The target was an EthD family reductase from Actinomycetota, possibly a single domain of the protein. The site was a largely hydrophobic patch of helix, loop and strand, with charged residues at its edges. Structures and outcomes alike came from computation, with nothing measured by experiment.

Target sequence: MSKEPQTFAKWVVIWNLPPDTDVEAWEEWYWGHHVPLAIKMPGQVKYTVSKVEHVMYGAGYYRIAEQFFPDMDTLLASINSPEGKAVADDAGEFVVDLQLLASVETDVALDN

Starting nanobody, numbered sequentially along its chain: EVQLVESGGGLVQAGGSLRLSCVASGIEEISVLMAWYRQPPGNERDWVATIFTKFTNYADSVKGRFTVSRDNAKNTLYLQMNSLEPEDTATYYCWDLYHRIWGQGTLVTVSS

In silico complex, binder last:
Amino acid sequence: MSKEPQTFAKWVVIWNLPPDTDVEAWEEWYWGHHVPLAIKMPGQVKYTVSKVEHVMYGAGYYRIAEQFFPDMDTLLASINSPEGKAVADDAGEFVVDLQLLASVETDVALDN
Amino acid sequence: EVQLVESGGGLVQAGGSLRLSCVASGIEEISVLMAWYRQPPGNERDWVATIFTKFTNYADSVKGRFTVSRDNAKNTLYLQMNSLEPEDTATYYCWDLYHRIWGQGTLVTVSS
């Protein structure tokens, strides 16, 4: 049975906090205000956020957010939607070193 | 039909300034992600700057000299180019990732 691997489009957002940020207040805003806005972005099928615990090598970042979409067209429409613009505007003054990536993700089967 | 039209190119002496415009038509609002590219004579098209909502990023070769901005009410993307150098000579294109369209380009020639 020959099938193409399942693929998704993934929006990846990586950032640092501005200097002198009150981290506890930032996290309260993030979970209480920002994440609820991001949940409303249309077309996503999975949404994960992570906090960087250790920088093992290279540039350091504070958090990573990942949003998964069925395809790139759906991803691009989502970030260009009113909801996507609202999320970006909400983040504006609260993040620095922003990295924005749109990628194609393929599940790789593991030997289990 | 979505179209992008660049303008503002021309001949300028080294050290001079130009402001490029990219006007979008056929849409209610320009896309959240817009970019400028340039193609030097006889070379490949190179990335210059990206604007995502109000977040901006620049190629190292233009950082500090060029500023990308947008006016959503006018459906216009701008590139302010200061301290121009002969190696900035190129045809400049605006790019709309969501609609996957390029403008026709505007030629900038920087003389010694």

The nanobody's CDR1 met target Ile79, Asn80 and Lys85, and its CDR2 lay between target Trp11 and the loop around Gly92. CDR3 faced the helix carrying target Asp73 and Leu76. Every swap was in the binder and was judged against the working design, the best so far, initially this nanobody.

## Design 1: positions 30, 31 and 100

Ile30 went to Leu, Ser31 to Ile and Arg100 to His. The first two had grazed target Lys85 and Asn80, while Arg100 formed a salt bridge with target Asp73. Predicted affinity following these swaps turned out far lower. No reliable pose emerged. Losing the charge pair may have contributed, but the three effects could not be separated.

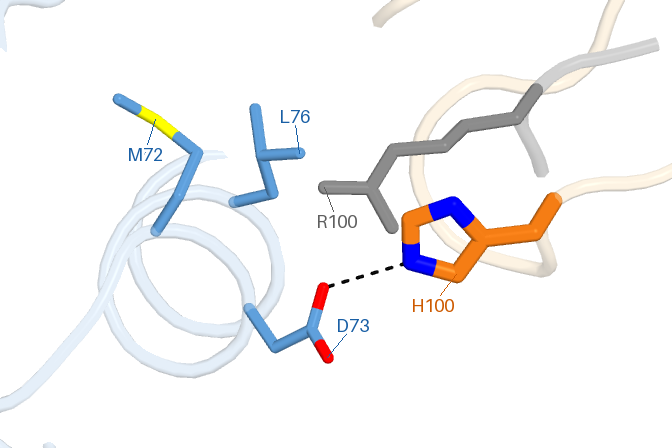
Arg100 to His near target Met72, Asp73 and Leu76, with the old side chain gray, the new one orange and target residues blue. Each close-up shows one of several predicted models, with close polar atoms joined by dashes; the discussion ignores those that don't recur across predictions.

## Design 2: position 52

Phe52, packed against target Trp11, Ala88 and Leu100, went to His. The variant gave a predicted affinity loss and could not be placed with confidence. A smaller, more polar ring probably suited this hydrophobic surface poorly.

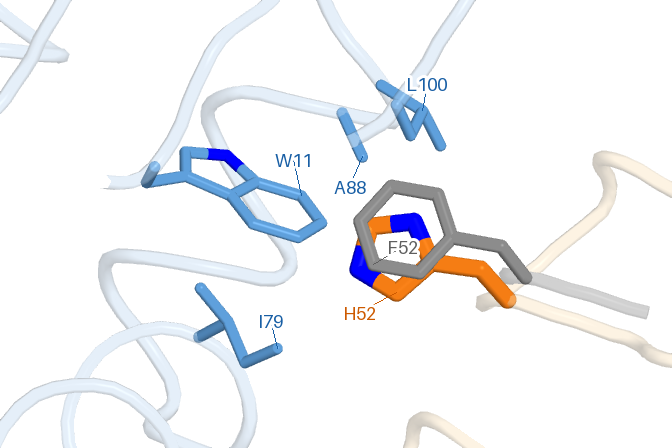
Phe52 to His beside target Trp11, Ile79, Ala88 and Leu100.

## Design 3: position 100

Arg100, the partner of target Asp73, went to Lys. Under this swap, modelled affinity held about steady, and Arg stayed. Lys kept the salt bridge, and binder Phe52 picked up target Ile79. Either long, positive side chain seemed to serve.

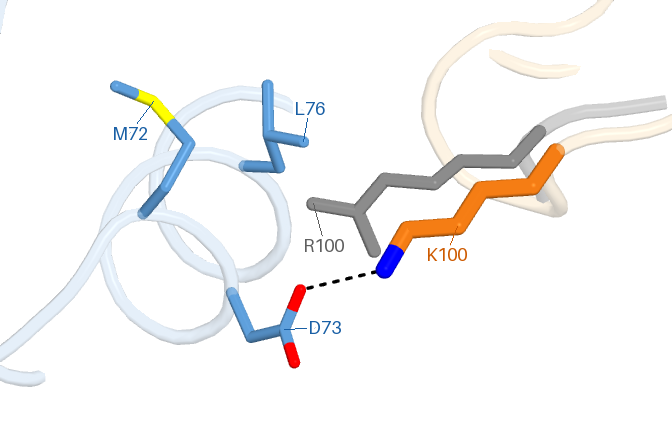
Arg100 to Lys near target Met72, Asp73 and Leu76.

## Design 4: positions 29, 30 and 97

Glu29 went to Asp, Ile30 to Ala and Leu97 to Met. Glu29 had formed a salt bridge with target Lys85, which Ile30 brushed, and Leu97 had rested on target Leu76. Predicted affinity turned out essentially unchanged, and none was kept. The shorter Asp lost the bridge, but Ala30 made a backbone hydrogen bond to Lys85. Met97 added target Ile79, and binder Arg100 leaned on Leu76. Gains and losses may have cancelled.

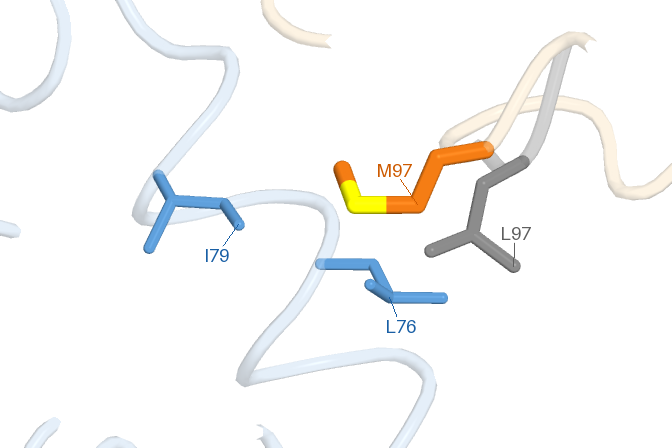
Leu97 to Met beside target Leu76 and Ile79.

## Design 5: position 100

Arg100 went to His alone, changing the residue paired with target Asp73. The result was a predicted affinity loss. A hydrogen bond replaced the salt bridge. Since Lys had been tolerated and His is mostly neutral, the charge likely mattered. The loss was smaller than in design 1, suggesting that its CDR1 swaps had also cost something.

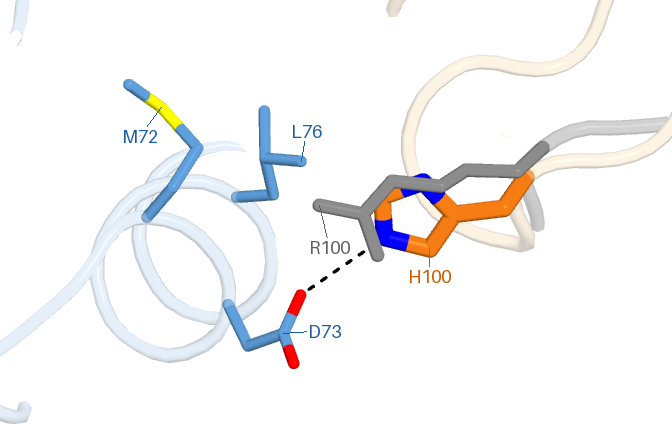
Arg100 to His by target Met72, Asp73 and Leu76.

## Design 6: position 52

Phe52 went to Trp at its contact with target Trp11, Ala88 and Leu100. Under this swap, computed affinity went down. Trp kept those partners and added target Ile79, but binder Val32 lost Ile79 and binder Glu29 lost its salt bridge. The larger ring may have crowded CDR1 out of place.

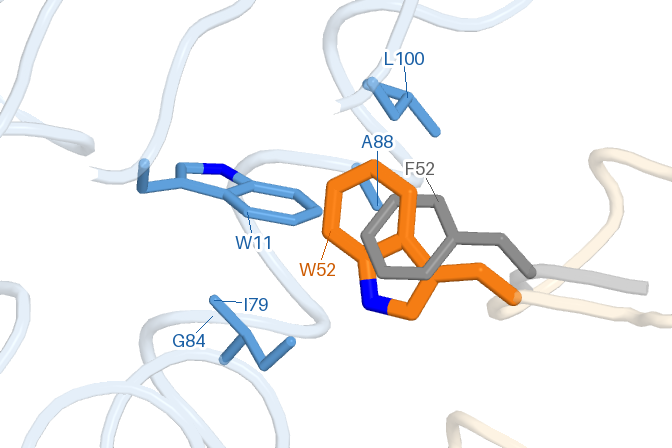
Phe52 to Trp among target Trp11, Ile79, Gly84, Ala88 and Leu100.

## Design 7: position 97

Leu97, which lay against target Leu76, went to Trp. Predicted affinity turned out higher, and this became the working design. Trp97 itself only skimmed Leu76, while binder Phe55 gained target Ala91 and binder Val32 lost target Ile79. These contacts did not clearly explain the gain.

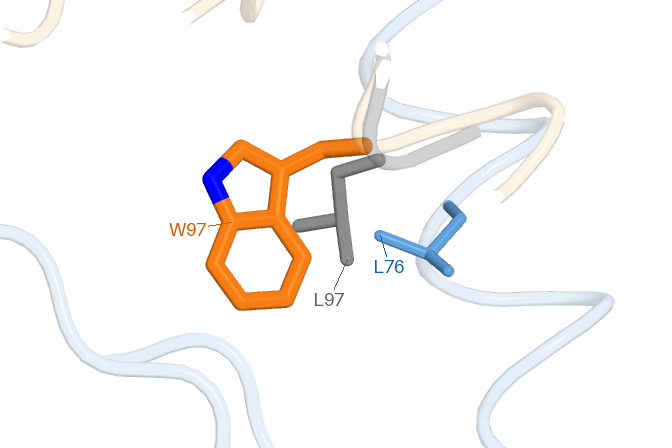
Leu97 to Trp beside target Leu76.

## Design 8: positions 31, 53 and 100

Ser31 went to Leu, Thr53 to Lys and Arg100 to Tyr. Ser31 had brushed target Asn80, Thr53 had packed on target Ala88, and Arg100 had engaged target Asp73 and Leu76. The variant showed a large predicted affinity loss, with no dependable pose. Tyr could not supply the positive charge, though the other swaps may have shared the cost.

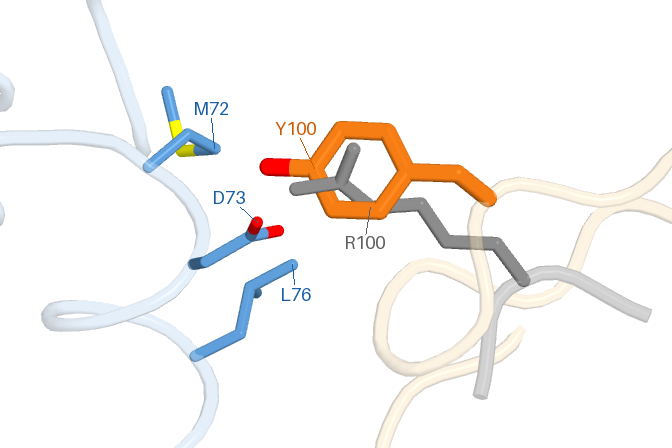
Arg100 to Tyr near target Met72, Asp73 and Leu76.

## Design 9: positions 55, 97 and 100

Phe55 went to Asn, Trp97 to Val and Arg100 to Leu. Phe55 had covered target Ala91, Gly92, Val95 and Leu98, Trp97 had skimmed target Leu76, and Arg100 had held Leu76 and target Asp73. Under these swaps, modelled affinity went down sharply. Asn55 made just a hydrogen bond to the Gly92 backbone, Val97 had no stable contact, and the new Leu hardly reached Leu76. Giving up both hydrophobic packing and the salt bridge was the likely cause.

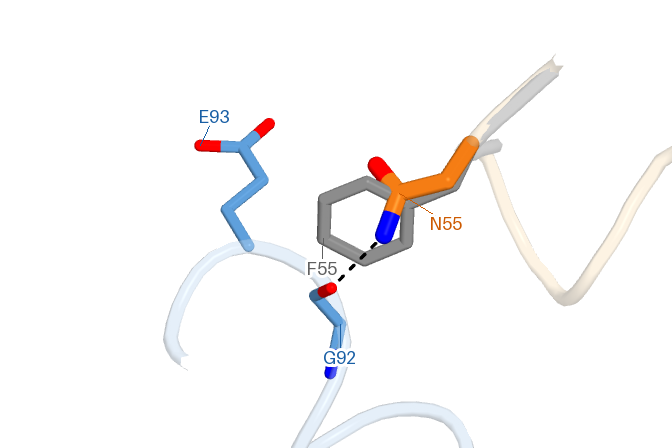
Phe55 to Asn near target Gly92 and Glu93, with the old binder laid onto the new pose.

## Design 10: positions 52, 54 and 98

Phe52 went to Tyr, Lys54 to His and Tyr98 to Met. Phe52 had sat on target Trp11, Ala88 and Leu100, Lys54 had grazed target Gly92, and Tyr98 had covered target Leu76, Ala77 and Asn80. Predicted affinity turned out higher, and all three entered the working design.

Tyr52 added target Leu98, His54 packed on Gly92 and hydrogen-bonded to its backbone, and the flexible Met98 traded Ala77 for target Ile79. At Asn80, binder Ser31 gained a hydrogen bond while binder Val32 lost its packing. A closer overall fit seemed plausible, but no single swap could be credited.

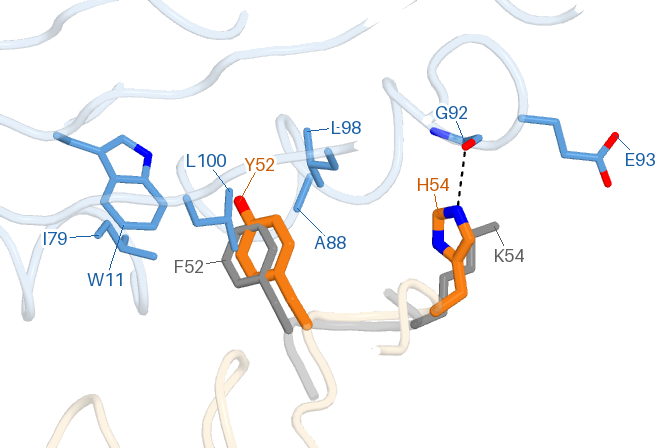
Phe52 to Tyr and Lys54 to His among target Trp11, Ala88, Gly92, Leu98 and Leu100.

## Design 11: positions 29, 52 and 98

Glu29 went to Gln, Tyr52 to Ile and Met98 to Leu. Glu29 had paired with target Lys85, Tyr52 had filled the patch around target Trp11, and Met98 had spanned target Leu76, Ile79 and Asn80. A large predicted affinity loss followed, and the pose was uncertain. Removing a charge and an aromatic ring together may have been too much.

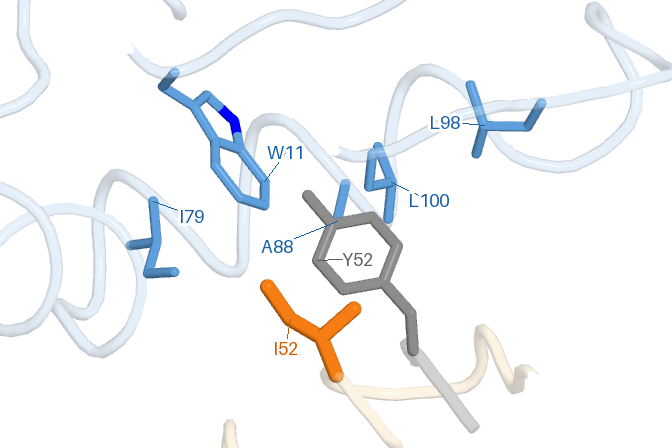
Tyr52 to Ile among target Trp11, Ile79, Ala88, Leu98 and Leu100.

## Design 12: position 53

Thr53, resting on target Ala88, went to Asn. Under this swap, computed affinity went up, and Asn53 joined the working design. It still packed on Ala88, and binder Ser31 lost its hydrogen bond to target Asn80, so the contacts left the gain unexplained.

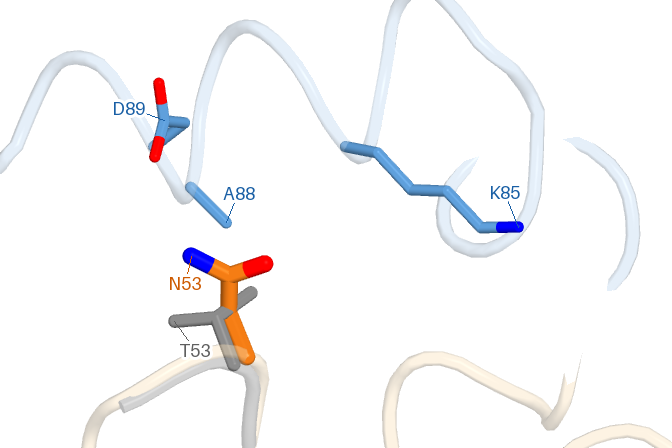
Thr53 to Asn near target Lys85, Ala88 and Asp89.

## Design 13: positions 52, 55 and 99

Tyr52 went to Trp, Phe55 to His and His99 to Arg. Tyr52 had occupied the target's Trp11 patch, Phe55 had covered target Ala91, Val95 and Leu98, and His99 had brushed target Asn80. Predicted affinity turned out far lower. Trp52 kept the same partners, and Arg99 made no lasting contact. His55 hydrogen-bonded to the backbone of target Ala88 and touched target Gly92 but lost Val95, while binder His54 let go of Gly92. Extra bulk and polarity may have unsettled CDR2.

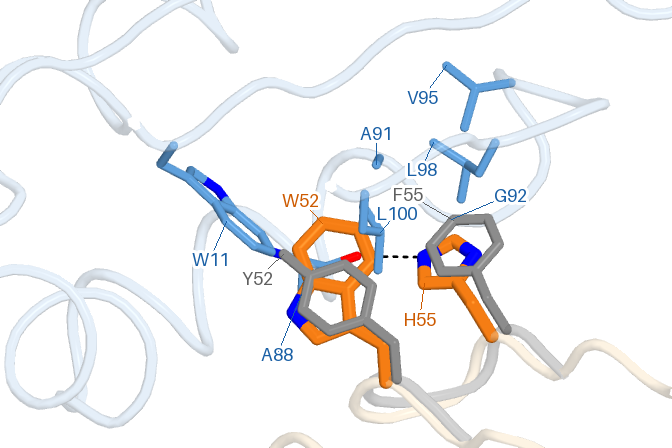
Phe55 to His and Tyr52 to Trp among target Trp11, Ala88, Gly92, Val95 and Leu98.

## Design 14: positions 33, 52 and 55

Leu33 went to Ile, Tyr52 to Leu and Phe55 to Thr. Leu33 had grazed target Trp11 and Leu100, and the two rings had covered the surface from Trp11 to target Val95. The variant gave a large predicted affinity loss. Ile33 remained marginal, Leu52 lost Trp11 and target Leu98, and Thr55 scarcely touched anything. Binder Asn53 lost its packing and His54 its hydrogen bond. The smaller side chains probably left the surface underfilled.

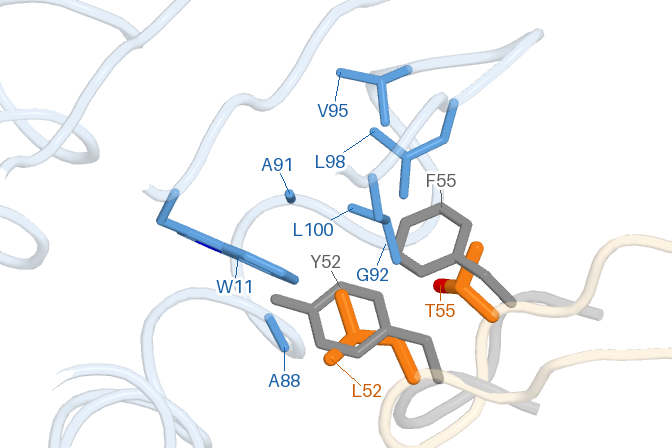
Tyr52 to Leu and Phe55 to Thr among target Trp11, Ala88, Val95, Leu98 and Leu100.

## Design 15: positions 31, 52 and 100

Ser31 went to Arg, Tyr52 to Phe and Arg100 to Leu. Ser31 had lain lightly on target Asn80, Tyr52 on the target's Trp11 patch, and Arg100 on target Asp73 and Leu76. Under these swaps, modelled affinity went down steeply, and no pose was convincing. Phe52 had been workable earlier, so suspicion fell more on the lost salt bridge or the bulk at 31.

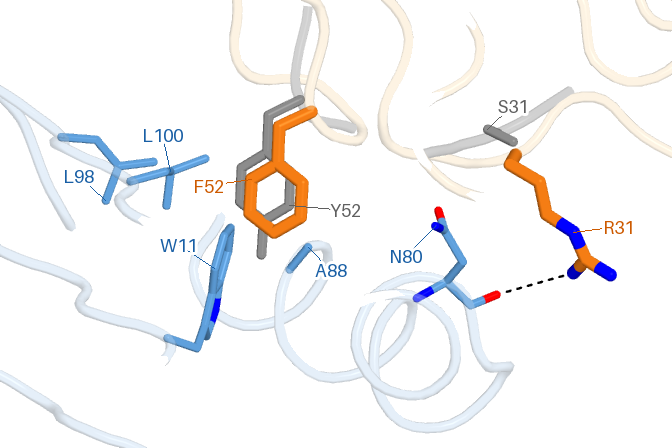
Tyr52 to Phe and Ser31 to Arg near target Trp11, Asn80, Ala88, Leu98 and Leu100.

## Design 16: position 52

Tyr52, packed against target Trp11, Ala88, Leu98 and Leu100, went to Thr. Predicted affinity turned out far lower, with no trustworthy pose. Small, polar Thr presumably could not cover what the ring had.

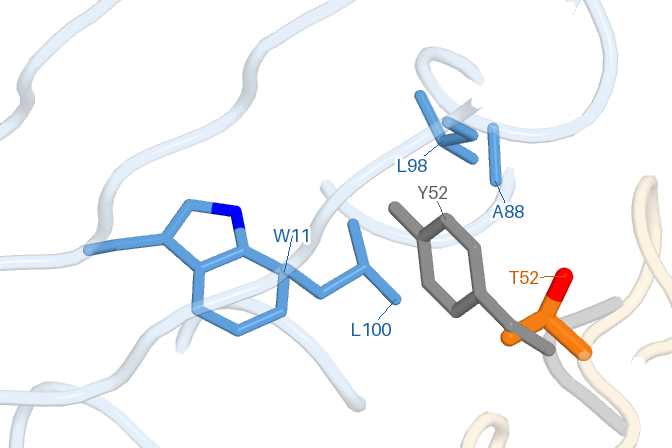
Tyr52 to Thr near target Trp11, Ala88, Leu98 and Leu100, with the variant laid onto the earlier design's pose.

## Design 17: positions 53, 98 and 100

Asn53 went to Asp, Met98 to Asn and Arg100 to Thr. Asn53 had touched target Ala88, Met98 target Leu76, Ile79 and Asn80, and Arg100 target Asp73 and Leu76. The variant showed a predicted affinity loss. Asp53 kept Ala88 but sat near the like charge of target Asp89. Asn98 kept Asn80 and hydrogen-bonded to the Leu76 backbone but lost Ile79, and Thr100 lacked the salt bridge. Each could have contributed.

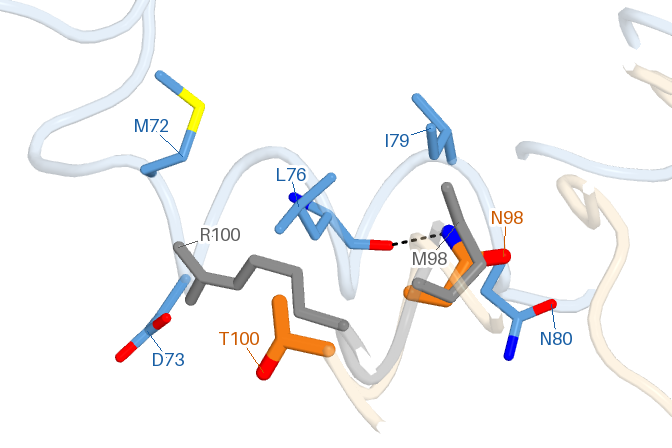
Met98 to Asn and Arg100 to Thr along target Asp73, Leu76, Ile79 and Asn80.

## What the target favored

Design 12 was the best overall, carrying Tyr52, Asn53, His54, Trp97 and Met98. Its modelled interface was confident and its predicted affinity far above that of the start.

Final sequence: EVQLVESGGGLVQAGGSLRLSCVASGIEEISVLMAWYRQPPGNERDWVATIYNHFTNYADSVKGRFTVSRDNAKNTLYLQMNSLEPEDTATYYCWDWMHRIWGQGTLVTVSS

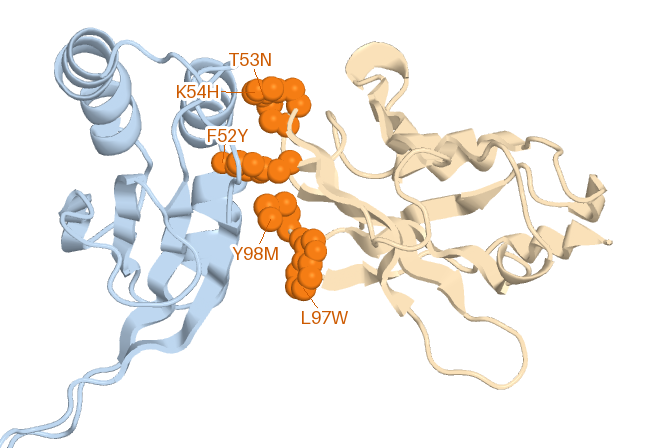
The final complex, with the target pale blue, the binder pale orange and the side chains that differ from the start as orange spheres.

The predictions favored two aromatic anchors in CDR2: Tyr or Phe at 52 against target Trp11, Ala88 and Leu100, and Phe at 55 over target Ala91, Val95 and Leu98. Between them, they favored neutral Asn53 and, as part of a combined swap, His54 at the target's Gly92 backbone.

In CDR3 they favored Arg or Lys at 100 for target Asp73, Trp at 97, and Met or Tyr at 98 over target Leu76. In CDR1, the best model retained Glu29 opposite target Lys85 and the backbone hydrogen bond from Val32 to target Asn80.

They argued against His, Thr or the larger Trp at 52, and against losing the positive charge at 100. Polar residues at 55, bulk at 31 and charge at 53 also looked worth avoiding, though these were only seen alongside other swaps.